# Shaping a minibinder against a DUF3247 protein

A binding site made of strands and loops poses two chemical problems at once. Its polar groups need hydrogen-bond partners to replace the water they lose, while its nonpolar side chains need a closely fitting cover. Here the site belongs to a DUF3247 domain-containing protein from Gammaproteobacteria, and a 64-residue minibinder meets it mainly through its first strand and second helix. All structures and outcomes are computed predictions, untested by experiment.

Target sequence: MTEAPQHLYTRQADIARMEALIQQLPDEVSVEIQLADGGSITGTVPARPTVQVFRDADGHEGFNAVVRIDDSKRPNVVHYLWLDRIATVTVLGSS

Starting binder: MKYLYFKIIVGGKSIEFYIDLSKPVDIKEIIEADKKTKDLSKKDRKIALDNFLTILEFLKKLNQ

Modelled complex:
Amino acid sequence: MTEAPQHLYTRQADIARMEALIQQLPDEVSVEIQLADGGSITGTVPARPTVQVFRDADGHEGFNAVVRIDDSKRPNVVHYLWLDRIATVTVLGSS
Amino acid sequence: MKYLYFKIIVGGKSIEFYIDLSKPVDIKEIIEADKKTKDLSKKDRKIALDNFLTILEFLKKLNQ
Repeated sequence: MTEAPQHLYTRQADIARMEALIQQLPDEVSVEIQLADGGSITGTVPARPTVQVFRDADGHEGFNAVVRIDDSKRPNVVHYLWLDRIATVTVLGSS
Repeated sequence: MKYLYFKIIVGGKSIEFYIDLSKPVDIKEIIEADKKTKDLSKKDRKIALDNFLTILEFLKKLNQ
């Protein structure tokens, strides 16, 4: 079991933070992503996520988003992660 | 028995999905998503379908 599914948010400030982070994930642009746990991923986001609604084990709805990142350093490696696991995004190849 | 529930919010609309994981998840779910997104603009429909596939693939892995 690698990731708990209980990362769901209902407060407006948390949703606004997620939307701001989404704006930093342009389609088909190389990014370096710093993870909340201290790791990083370099790759592309093939489709910008939207804010999504999920249910926890008790049936309570909350907001998060699933992000797909195609690793640019390791062929055929795809990362899926919750949006709230991303600390910062740095766009690569833009000046 | 396992079900995936999620909503995708795009173009000011929310689109609900309930996916039964007790059966193979393949083309039938894609056809249903395509039908649910039919009234969106071309841009918003692509966003919705791409996010649908991303969510589906991730949550399937979490439930293995």

Substitutions are always in the binder. Each variant is compared with its parent, the best design so far.

1. What do p.Tyr5Asn and p.Ile9Gln do to the first strand? They are predicted to destabilize the complex greatly. Binder Tyr5 lies against target Arg55 and hydrogen-bonds to target Glu61, whereas Asn5 only grazes the surface. Binder Ile9 makes backbone hydrogen bonds to target Thr50 and Val51 and touches target Phe63, but Gln9 holds no steady contact. The binder shifts, suggesting that these polar amides cannot keep the strand seated.

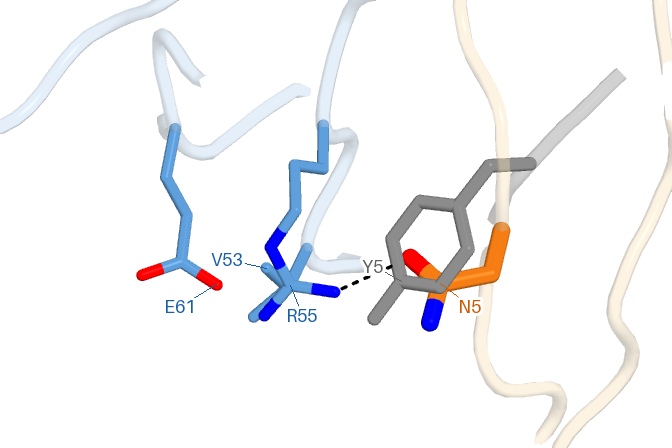
The p.Tyr5Asn site, with the old side chain gray, the new one orange, and target Val53, Arg55 and Glu61 blue. Only one of the repeated predictions is pictured each time, with dashes for its possible hydrogen bonds; the text goes by what most predictions agree on, which may be fewer bonds.

2. How do p.Lys7Arg and p.Asn51Leu fare? The pair is predicted to be strongly deleterious, and the binder cannot be placed reliably. In the parent, Lys7 forms a salt bridge with target Glu61, while Asn51 on the second helix hydrogen-bonds to target Gln52 and the backbone of target Arg48 and Thr50. A leucine side chain cannot make those bonds, a plausible cause, though the arginine may contribute.

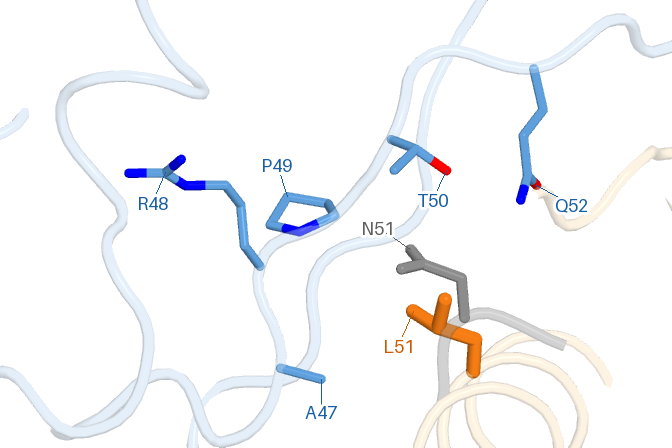
The p.Asn51Leu site beside target Arg48, Pro49, Thr50 and Gln52.

3. What follows from p.Ile8Trp with p.Glu57Arg? Predicted affinity decreases sharply. Binder Ile8 hardly reaches the target, and Trp8 gains contact with target Gln52, but neighboring Ile9 loses its hydrogen bonds and packing. On the binder's helix, Glu57 rests on target Tyr80, whereas Arg57 brings a positive charge near target Arg68. Both strand disruption and repulsion may matter.

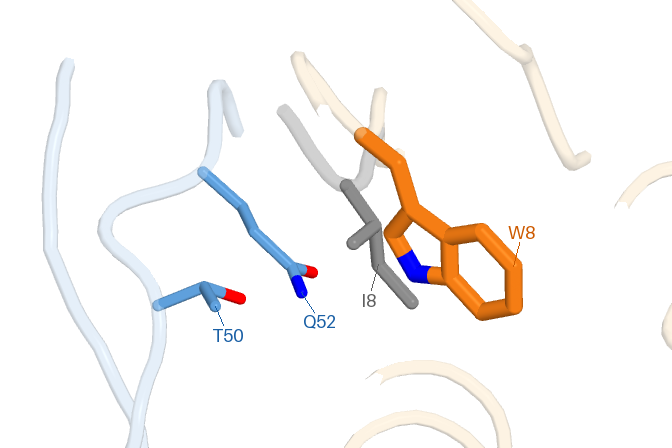
The p.Ile8Trp site with target Thr50 and Gln52.

4. What happens with p.Met1Ser and p.Ile9Leu? The modelled interface improves, and this variant becomes the parent. Binder Leu9 keeps isoleucine's backbone bonds and its contact with target Phe63, and adds packing against target Val51 and Val53. Moving the side-chain branch one carbon outward probably suits this nonpolar patch. Binder position 1 has no steady contact either way, so leucine is the likelier contributor, although it is not tested alone.

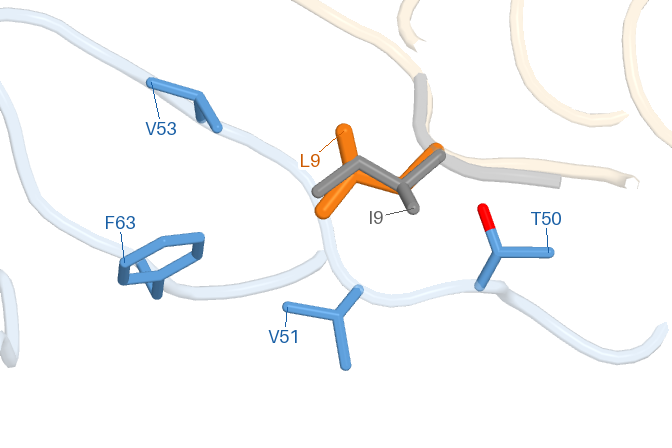
The p.Ile9Leu site among target Thr50, Val51, Val53 and Phe63.

5. How does the complex respond to p.Leu4Met and p.Tyr5Glu? Predicted affinity decreases. Binder Met4 gains contacts with target Phe54 and Asp56. Binder Glu5 lies against target Arg55 as tyrosine does, adding a salt bridge and a backbone hydrogen bond. However, binder Leu9 loses its bond to target Val51 and its contact with target Phe63, which seems to outweigh the gains.

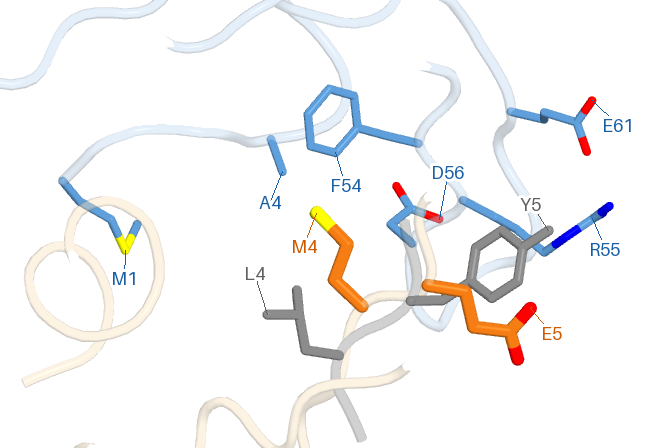
The p.Tyr5Glu and p.Leu4Met sites near target Phe54, Arg55, Asp56 and Glu61.

6. What is the effect of p.Lys7Glu plus p.Phe58Arg? They are predicted to destabilize the complex severely, leaving no trustworthy binding arrangement. The first puts a like charge in place of the salt-bridge partner of target Glu61. The second replaces a ring nestled against target Val66, Tyr80 and Trp82 with a charge that is costly to bury. Either could be responsible.

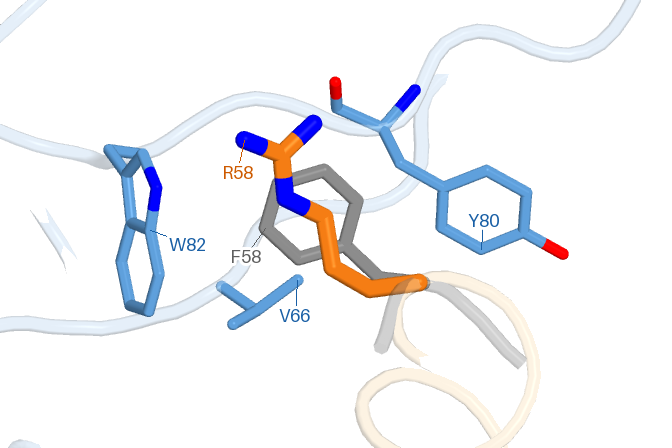
The p.Phe58Arg site, overlaid on the parent's pose, with target Val66, Tyr80 and Trp82.

7. Where do p.Tyr5Phe and p.Ile55Ala lead? The modelled interface deteriorates markedly. Binder Ile55 fits against target Gln52, Phe54 and Val66, and alanine appears too short to fill that space. Binder Phe5 stays on target Arg55 and gains a backbone bond to it, but the binder's Lys7 salt bridge and Leu9 backbone bonds disappear.

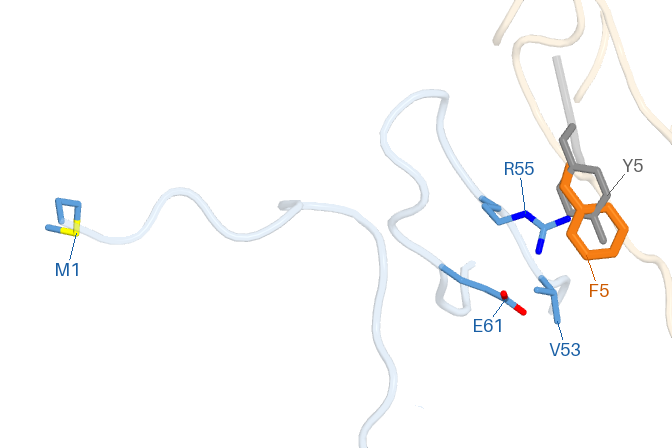
The p.Tyr5Phe site beside target Val53, Arg55 and Glu61.

8. What about p.Tyr3Phe and p.Lys61Leu? They are predicted to be neutral, and the parent stays. Binder position 3 makes no lasting contact with either ring, and Leu61 gives up only lysine's glancing touch on target Tyr80, so little seems to be at stake.

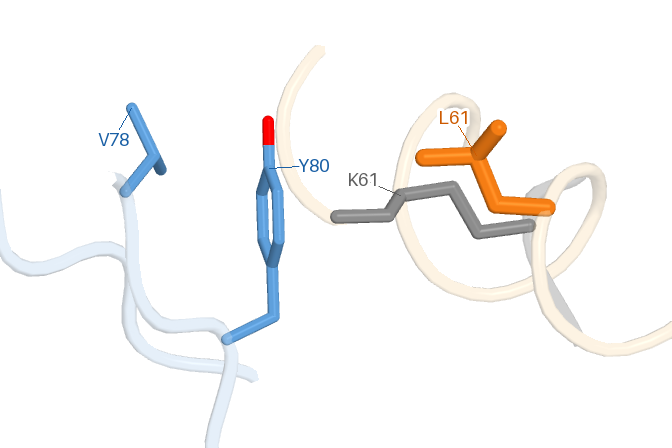
The p.Lys61Leu site near target Val78 and Tyr80.

9. How do p.Phe6Tyr and p.Leu9Met affect the design? Predicted affinity decreases steeply. Binder Tyr6 retains the ring's contact with target Phe54 and adds a hydrogen bond to target Gln52. Yet binder Met9 lacks leucine's backbone bonds and only brushes target Val53 and Phe63, and some helix packing also goes. Again, a new hydrogen bond apparently cannot offset a loosened strand.

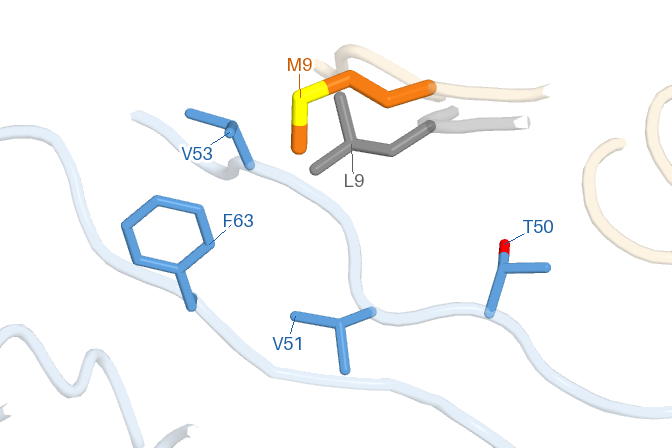
The p.Leu9Met site with target Thr50, Val51, Val53 and Phe63.

10. What comes of p.Tyr5Trp with p.Leu59Phe? They are predicted to stabilize the complex, and both are carried forward. Where binder Tyr5 rests only on target Arg55, Trp5 also covers target Val53, Phe54 and Glu61. Binder Phe59 settles against target Phe54 and Trp82, which leucine scarcely reaches. The larger aromatic surfaces probably fill the interface better, even though binder Lys7 loses its salt bridge.

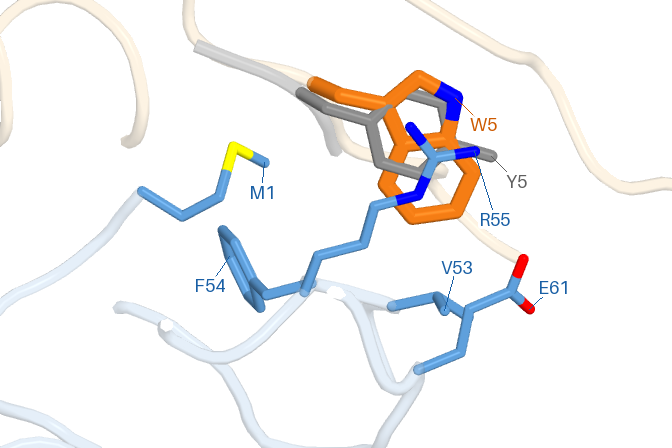
The p.Tyr5Trp site with target Val53, Phe54, Arg55 and Glu61.

11. How do p.Asp34Leu and p.Thr37Ile turn out? The pair is predicted to be beneficial and joins the parent. These positions, in the binder's first helix and a loop, have no steady target contact before or after, so the contacts do not explain the gain.

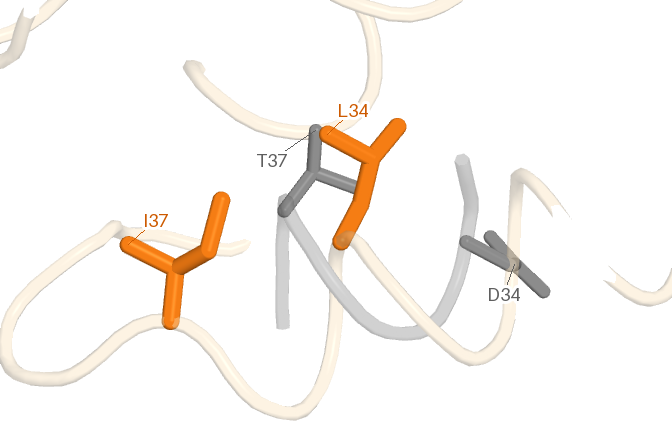
The p.Asp34Leu and p.Thr37Ile sites, with no target residue close enough to draw.

12. What do p.Thr54Ile and p.Ile55Thr do on the second helix? Predicted affinity is about unchanged, and neither is kept. Binder Ile54 touches target Val66, Arg68 and Tyr80, just as threonine does. Binder Thr55 still meets target Phe54 and Val66 and now hydrogen-bonds to target Gln52. Elsewhere, new packing may balance the hydrogen bonds lost from binder Asn51 to target Gln52 and from binder Leu9 to target Thr50.

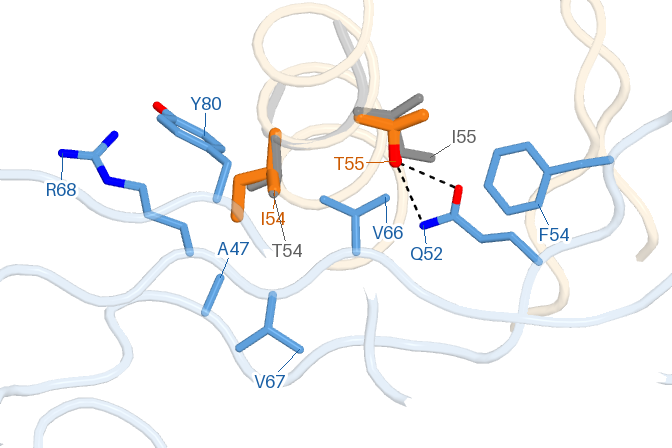
The p.Thr54Ile and p.Ile55Thr sites facing target Gln52, Phe54, Val66, Arg68 and Tyr80.

13. What results from p.Leu9Phe and p.Thr54Phe? The modelled interface deteriorates. Binder Phe9 preserves the backbone bonds but loses packing against target Val51. The ring at binder position 54 keeps target Arg68 and Tyr80 but trades target Val66 for Pro46 and Ala47. One or both rings may be too bulky for a snug fit.

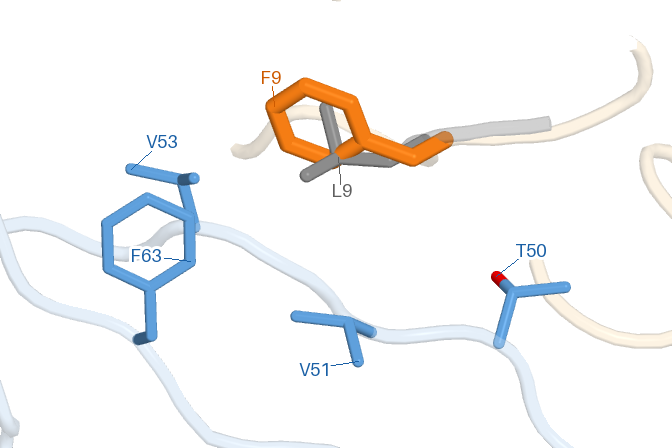
The p.Leu9Phe site among target Thr50, Val51, Val53 and Phe63.

14. How does the design take p.Val10His and p.Thr54Glu? They are predicted to be highly deleterious. Binder His10 loses valine's contact with target Thr50, and neighboring Leu9 loses its backbone bonds. Binder Glu54 remains against target Arg68 and Tyr80 but leaves target Val66, and no salt bridge appears despite the nearby positive charge.

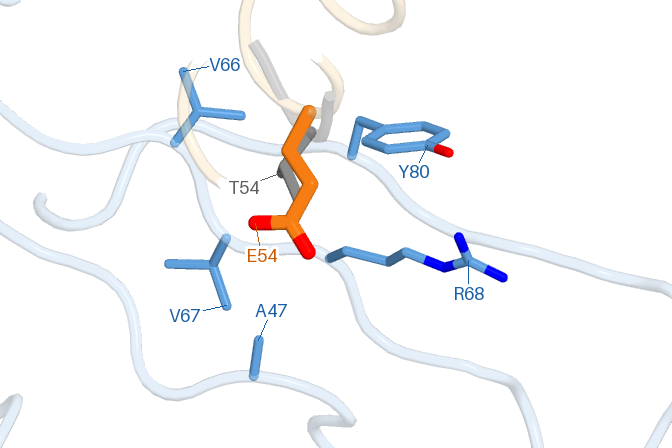
The p.Thr54Glu site near target Val66, Arg68 and Tyr80.

15. What changes with p.Trp5Tyr and p.Ile30Leu? Predicted affinity decreases. Binder Tyr5 keeps target Arg55 but gives up tryptophan's reach to target Val53, Phe54 and Glu61. Binder position 30 has no steady contact either way, so the smaller ring is the likelier cause, though an effect within the binder remains possible.

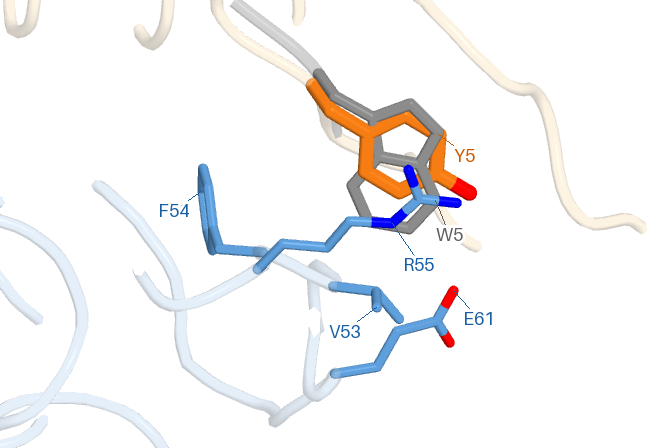
The p.Trp5Tyr site with target Val53, Phe54, Arg55 and Glu61.

16. What do p.Asn51His and p.Phe58Asp bring? They are predicted to destabilize the complex greatly, and the binder's placement becomes uncertain. Histidine may not reproduce asparagine's hydrogen bonds to target Arg48, Thr50 and Gln52. Aspartate, small and charged, is also a poor chemical match for target Val66, Tyr80 and Trp82. Their effects cannot be separated here.

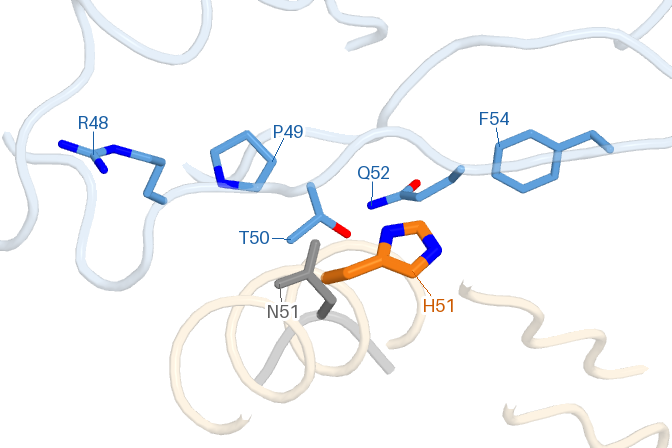
The p.Asn51His site, overlaid on the parent's pose, with target Arg48, Pro49, Thr50 and Gln52.

The best design is variant 11, which carries p.Met1Ser, p.Tyr5Trp, p.Ile9Leu, p.Asp34Leu, p.Thr37Ile and p.Leu59Phe. Its interface is modelled with confidence, and the design is predicted to be far better than the starting one.

Final binder: SKYLWFKILVGGKSIEFYIDLSKPVDIKEIIEALKKIKDLSKKDRKIALDNFLTILEFFKKLNQ

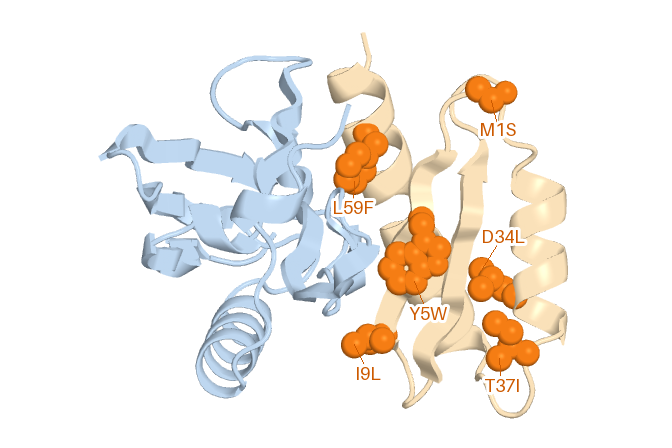
The final complex, with the target pale blue, the binder pale orange, and side chains that differ from the start as orange spheres.

Because substitutions come in pairs, preferences at single positions are inferences. Along the binder's first strand, the predictions favor backbone pairing of positions 7 and 9 with target Val53 and Val51, supported by leucine at 9, a broad tryptophan ring at 5, and nonpolar contacts from Phe6 and Val10. Every variant that loses the backbone bond to target Val51 fares worse, even when it gains one to target Arg55.

On the binder's second helix, they favor asparagine at 51 to hydrogen-bond with the target's loop, compact branched side chains at 54 and 55, and phenylalanines at 58 and 59 against the patch formed by target Phe54, Val66, Tyr80 and Trp82. They argue against charge at binder position 58, a positive charge at 57, alanine at 55, phenylalanine at 9 or 54, and any new contact that comes at the price of unseating position 9.